The target was the head decoration protein of Acinetobacter.

Target sequence: MVQTVTDSHSAVTDVIAWEVEGNHRPSRKNVTIAASQSLVNGQVIAFDGSGNVIKFSVQATNAAAGIYIGDPVVTGSGQTAQGVVIARDARFAEGKLAYASGVTAGEKTNAVTALAALNILPVRSA

Starting minibinder sequence: SSSDEKNRKMIEEMKELVKENQNFDPKLKKKLIEFLDKLLKSGKIPKEDVLREIEKKVEDPDARQMLTLYVKQN

Backbone model:
Amino acid sequence: MVQTVTDSHSAVTDVIAWEVEGNHRPSRKNVTIAASQSLVNGQVIAFDGSGNVIKFSVQATNAAAGIYIGDPVVTGSGQTAQGVVIARDARFAEGKLAYASGVTAGEKTNAVTALAALNILPVRSA
Amino acid sequence: SSSDEKNRKMIEEMKELVKENQNFDPKLKKKLIEFLDKLLKSGKIPKEDVLREIEKKVEDPDARQMLTLYVKQN
Repeated sequence: MVQTVTDSHSAVTDVIAWEVEGNHRPSRKNVTIAASQSLVNGQVIAFDGSGNVIKFSVQATNAAAGIYIGDPVVTGSGQTAQGVVIARDARFAEGKLAYASGVTAGEKTNAVTALAALNILPVRSA
Repeated sequence: SSSDEKNRKMIEEMKELVKENQNFDPKLKKKLIEFLDKLLKSGKIPKEDVLREIEKKVEDPDARQMLTLYVKQN
């Protein structure tokens, strides 16, 4: 596995068990993180109406759309940041995803179903 | 003085962060705003005091994480 110099690659193996190989990183998407967000490695995310990343949560009605990878990040009021998410064609370690507070087991199941539609599927963590 | 003013501004910015956040429910937002206002009133303004109060009094793990990261970033 070839590691690039970006910080996002150093976090991948904690959560992402497998992704499509290639120099262009086919499973990954460069994203803009919306203002006033806090994300950690493995955070389940959604896109807001502007296409910016927010934490998947019960208050945000947007479907789960990917997994944030990288160092913990916080964005200020009116401030965005750049980041990387797994957006398709990957495998994640079961039990290693981060969810917003208050996300129920049923909502986690819905999130996993939505990720599965993007070919982002759980594998058993060893 | 100048350090106190900077830190008070940081706490006011944290209130805006809480208000703008798309993930916290209204009850949590109200509690967080009350917590931040108490910090301003009590004079617990130095970053170390703010971090200690967040760890002790902010029960929601997401809120605790966000506020802690923000303080450390600023």

All structures and outcomes reflect how a predictive model saw the interface, and none was measured in a laboratory.

## Candidate 1: position 67

The replacement Leu67→Phe, in the binder's fourth helix, ranked better than the starting design and became the current lead. Neither side chain kept a lasting contact with the target. Binder Gln22 gained a hydrogen bond to target Asp48, suggesting an indirect effect.

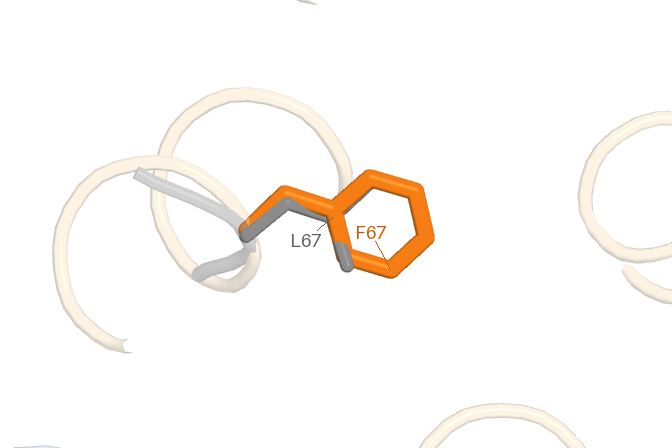
Leu67→Phe, with the old side chain in gray and the new in orange; target residues, blue in close-ups, are too distant to appear here. In every panel, a dashed line is a polar contact in that particular model; the text counts only contacts that most of the models share.

## Candidate 2: positions 32 and 73

The calculation favored Leu32→Gly/Gln73→Lys, and both replacements were carried forward. Position 32, in the second helix, had no persistent target contact before or after. In the fourth helix, Gln73 had only grazed target Val74, whereas the longer lysine lay against it and hydrogen-bonded to its backbone. Target Ser101 also gained a backbone hydrogen bond with binder Asp62 and lost its packing with binder Pro61. Lysine's contacts offered a plausible explanation, but neither replacement was tested alone.

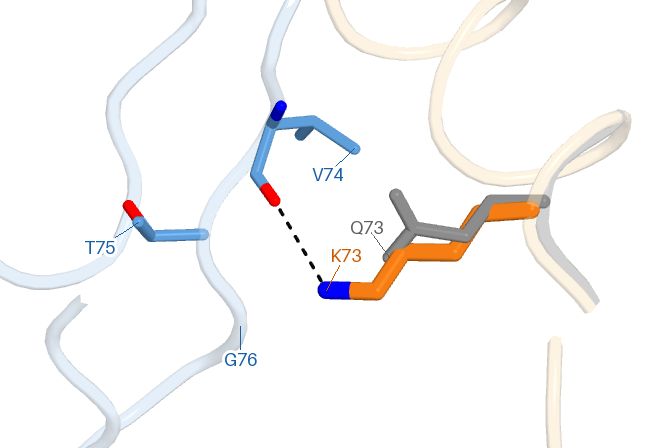
Gln73→Lys beside target Val74, Thr75 and Gly76.

## Candidate 3: position 20

Glu20→Arg, in the first helix, scored far below the current lead. The glutamate had nestled against target Ser36 and Ser77, hydrogen-bonding to both and to the backbone of Gly78. Arginine hardly engaged the serines, probably because a hydrogen-bond donor could not stand in for an accepting carboxylate. New bonds from binder Glu13 to target Ser77 did not compensate.

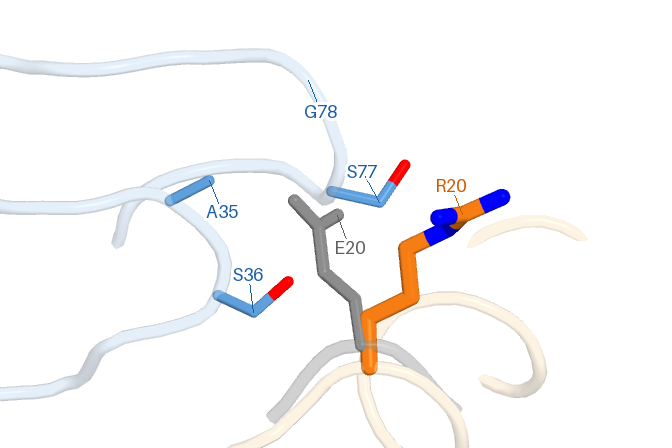
Glu20→Arg among target Ala35, Ser36, Ser77 and Gly78.

## Candidate 4: position 17

Leu17→Met was predicted to strengthen binding and was retained in the lead. Both side chains extended from the first helix to rest on target Ser36, Gly76 and Ser77. These unchanged contacts did not explain the gain, although flexible, unbranched methionine may have fitted the small residues more closely.

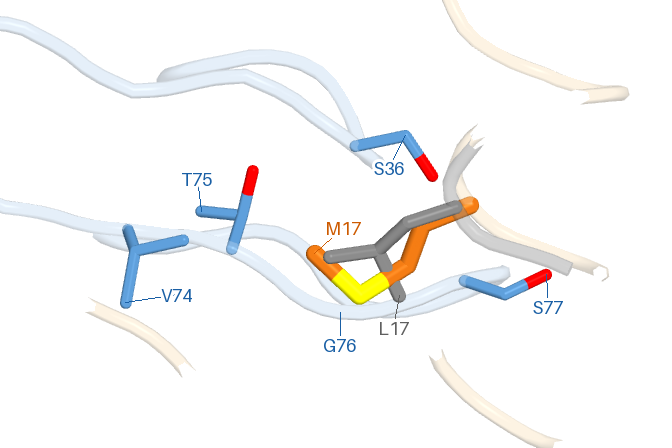
Leu17→Met near target Ser36, Gly76 and Ser77.

## Candidate 5: positions 20 and 22

Glu20→Asn/Gln22→Phe ranked far worse than the current lead. The shorter, neutral asparagine lost the hydrogen bonds to target Ser36, Ser77 and Gly78. In the adjoining binder loop, phenylalanine, whose ring lacks a polar group, gave up the bond to target Asp48 and merely brushed Gln59 and Ala60. Either loss could have contributed.

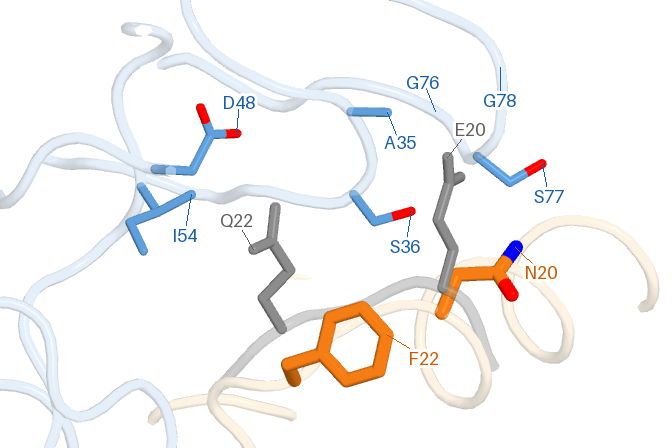
Glu20→Asn/Gln22→Phe with target Ser36, Asp48, Ser77 and Gly78.

## Candidate 6: positions 25 and 65

Asp25→Thr/Gln65→Glu scored about level with the current lead and was not adopted. Binder loop position 25 remained in marginal contact with target Gln59. In the fourth helix, Glu65 preserved the packing and hydrogen bond with target Ser38, while a salt bridge replaced the hydrogen bond to target Lys55. The charge pair brought no evident advantage in this combination.

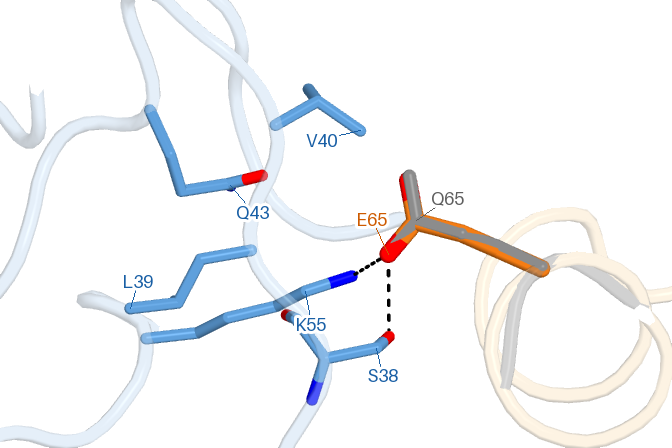
Gln65→Glu near target Ser38, Val40 and Lys55.

## Candidate 7: position 60

Asp60→Asn left the ranking essentially unchanged, and the lead kept its aspartate. Both versions of this loop residue hydrogen-bonded to target Ser101, which suggested that the contact did not require a negative charge.

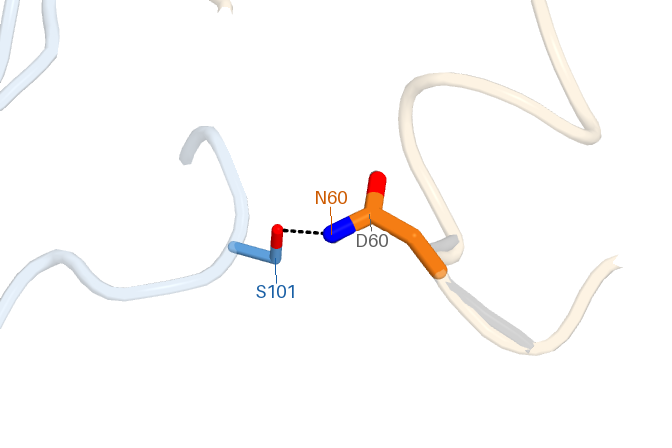
Asp60→Asn beside target Ser101.

## Candidate 8: positions 23 and 60

Asn23→Ser/Asp60→His was strongly disfavored by the calculation, and the binder could no longer be placed reliably. From its loop, binder Asn23 had hydrogen-bonded to target Gln37, Ser57 and the Lys55 backbone, while Asp60 had bonded to target Ser101. Serine may have been too short to bridge those partners, or histidine too bulky for its site; the effects could not be separated.

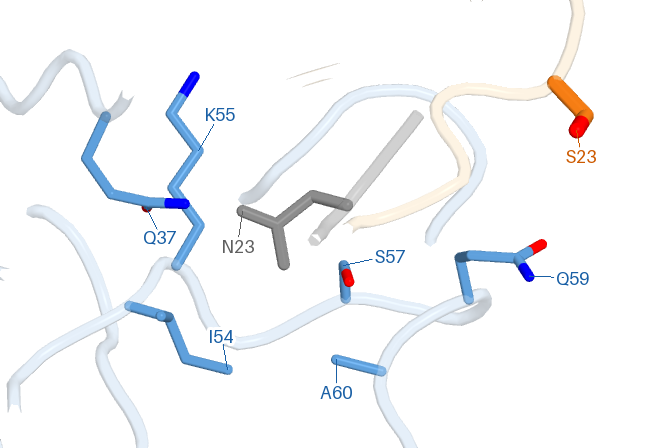
Asn23→Ser, overlaid on the earlier design's pose, near target Gln37, Lys55 and Ser57.

## Candidate 9: position 62

Asp62→Gln, in the fourth helix, was far inferior by the score. Glutamine still lay against target Ala100 and Ser101, but lost the salt bridge to target Lys55 and the hydrogen bonds to Ser101. Packing alone apparently could not replace a short, charged side chain.

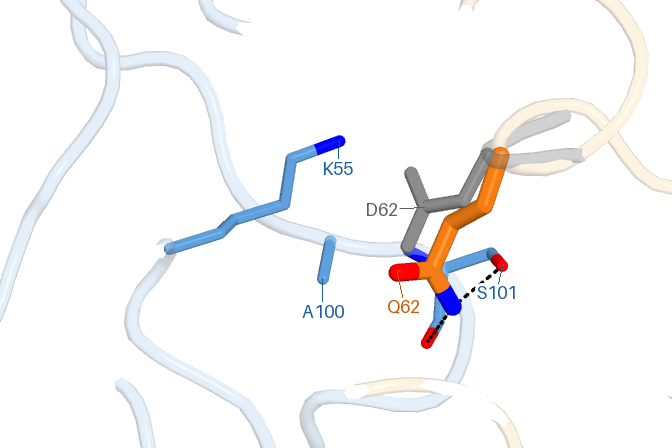
Asp62→Gln with target Lys55, Ala100 and Ser101.

## Candidate 10: position 25

With Asp25→Lys, the candidate fell far below the current lead and had no dependable binding orientation. The loop aspartate had scarcely met target Gln59, so direct contacts did not explain the decline. Because threonine had been tolerated alongside Glu65, lysine's positive charge or length may have mattered more than the missing aspartate.

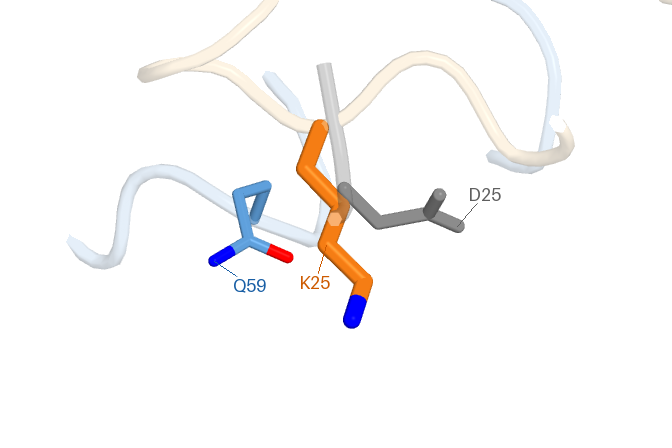
Asp25→Lys, overlaid on the earlier design's pose, beside target Gln59.

## Candidate 11: positions 17 and 20

Met17→Leu/Glu20→Ala was predicted to weaken binding greatly. Leucine maintained the packing against target Ser36, Gly76 and Ser77, but alanine's methyl group could make none of the glutamate's hydrogen bonds. Binder Gln22 also lost its bond to target Asp48. The return to leucine undid an earlier gain, yet the other results at position 20 suggested that removing glutamate contributed as well.

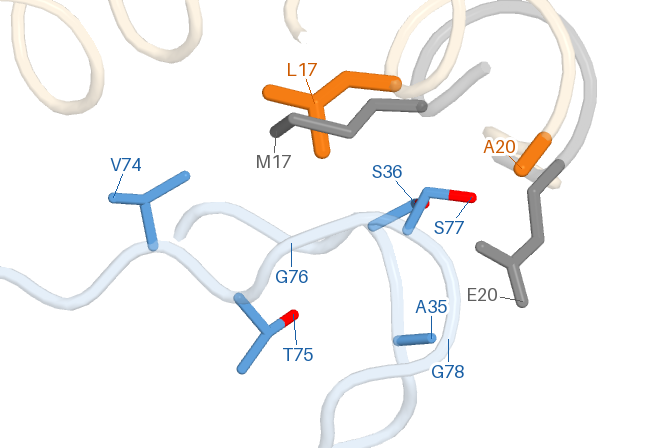
Met17→Leu/Glu20→Ala near target Ser36, Gly76, Ser77 and Gly78.

## Candidate 12: position 69

Leu69→Arg, in the fourth helix, ranked worse than the current lead. Arginine covered target Pro72 and Val74 as leucine had, although binder Asp62 ceased to pack against target Lys55. A charged side chain was probably a poorer match for the nonpolar proline and valine.

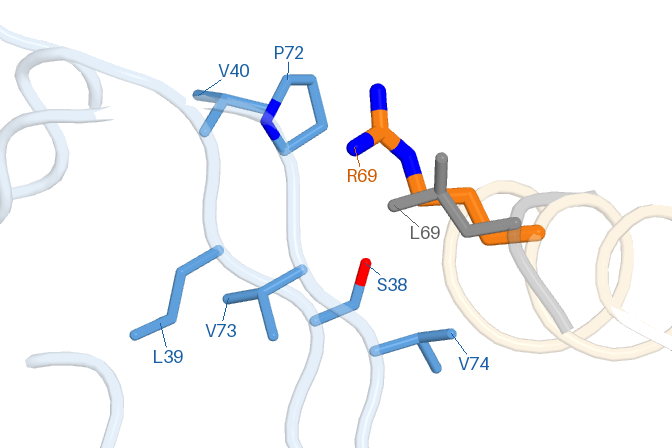
Leu69→Arg beside target Pro72, Val73 and Val74.

## Candidate 13: position 17

The calculation heavily disfavored Met17→Asp and left the binder's placement uncertain. Aspartate is short and costly to strip of water, so it probably could not reproduce methionine's packing against target Ser36, Gly76 and Ser77.

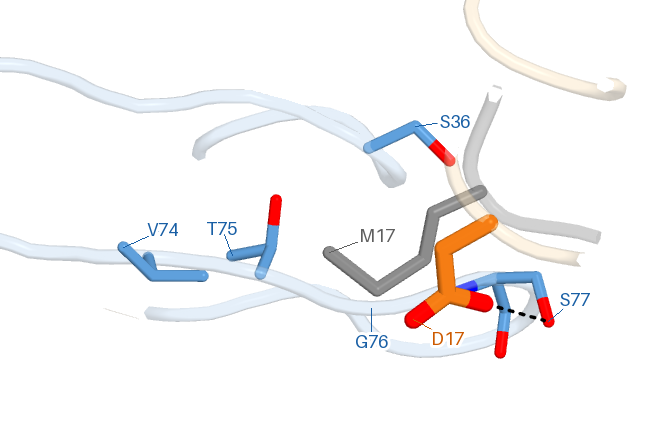
Met17→Asp near target Ser36, Gly76 and Ser77.

## Candidate 14: position 61

Pro61→Phe ranked about even with the current lead and was not kept. At the start of the fourth helix, proline had rested on target Ser101, which phenylalanine only skimmed. That packing therefore seemed to contribute little.

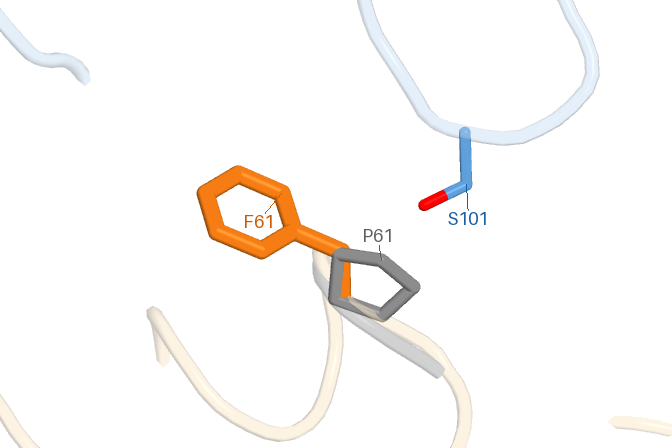
Pro61→Phe beside target Ser101.

## Candidate 15: position 62

Asp62→Ala scored far below the current lead, and no trustworthy arrangement of the complex emerged. Alanine removed the carboxylate that had linked target Lys55 and Ser101. Together with the glutamine result, this implied that the aspartate's polar contacts anchored the fourth helix.

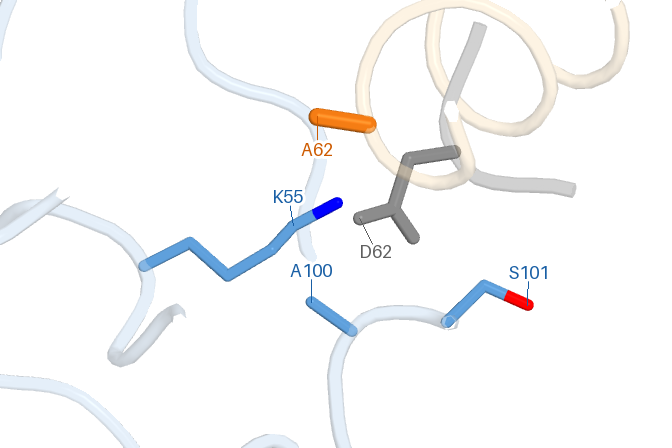
Asp62→Ala with target Lys55, Ala100 and Ser101.

## Candidate 16: position 17

A large loss of binding strength was predicted for Met17→His, with the binder's position left unresolved. The rigid, polar ring may have fitted poorly against target Ser36, Gly76 and Ser77, where only the aliphatic leucine and methionine had been accommodated.

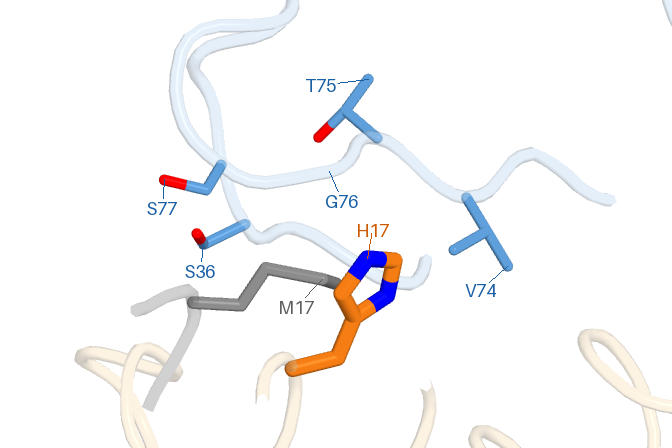
Met17→His near target Ser36, Gly76 and Ser77.

## Candidate 17: position 16

Glu16→Ala made little difference to the score, and the lead stayed as it was. This first-helix glutamate had lightly touched target Ser36 and Ser77, and alanine retained only a faint contact with the latter. Unlike binder Glu20, a helical turn away, it appeared dispensable.

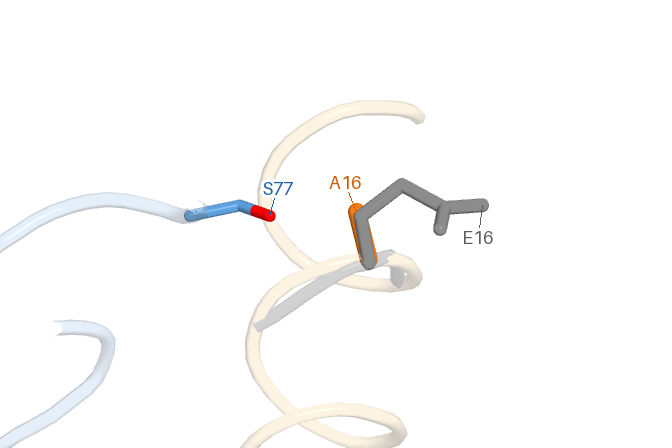
Glu16→Ala beside target Ser77.

## Candidate 18: position 26

Pro26→Met ranked far worse than the current lead and yielded no reliable binding geometry. Proline's glancing contact with target Gln59 did not account for this. Its rigid ring, at the start of the second helix, may instead have helped shape the preceding binder loop carrying Gln22 and Asn23.

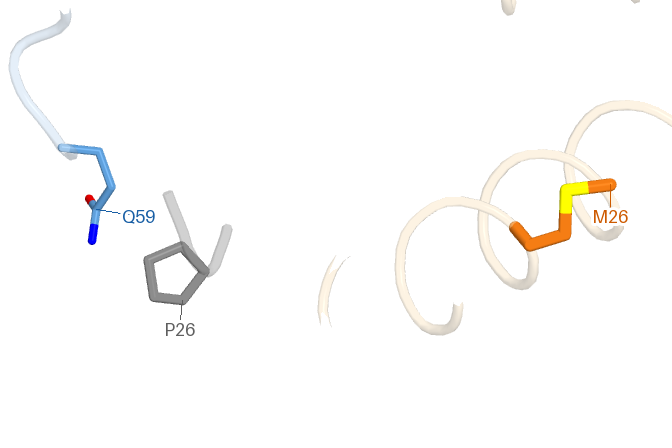
Pro26→Met, overlaid on the earlier design's pose, beside target Gln59.

## The final design and the target's preferences

Candidate 4 was the best overall. It carried Leu17→Met/Leu32→Gly/Leu67→Phe/Gln73→Lys and ranked far better than the starting design, with a confidently predicted interface.

Final sequence: SSSDEKNRKMIEEMKEMVKENQNFDPKLKKKGIEFLDKLLKSGKIPKEDVLREIEKKVEDPDARQMFTLYVKKN

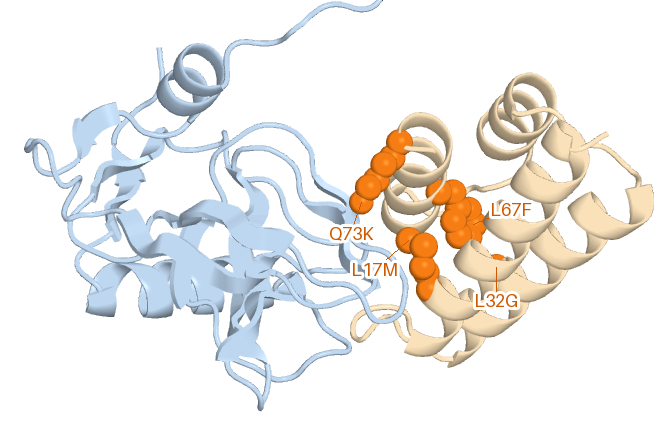
The final complex, with the target in pale blue, the binder in pale orange and side chains that differ from the start as orange spheres.

The predictions favored acidic side chains at two binder positions: Glu20, bonding to target Ser36, Ser77 and Gly78, and Asp62, bridging target Lys55 and Ser101. They also favored nonpolar packing, with methionine ahead of leucine at position 17 and leucine at position 69 over target Pro72 and Val74. The preferred design had amides at binder positions 21 to 23, bonding to target Ser36, Gln37, Asp48, Lys55 and Ser57. Along its fourth helix, Gln65 and Met66 met target Ser38, Tyr70 and Lys73 met target Val74, and Phe67 was favored without a steady contact of its own.

Binder positions 16, 60 and 61 tolerated alanine, asparagine and phenylalanine respectively, and Thr25 was tolerated together with Glu65. The predictions argued against removing either key carboxylate, placing polar or charged residues at 17 or 69, and combining Ser23 with His60. They also disfavored lysine at 25 and methionine in place of Pro26, even though those binder positions lay at the very edge of the interface.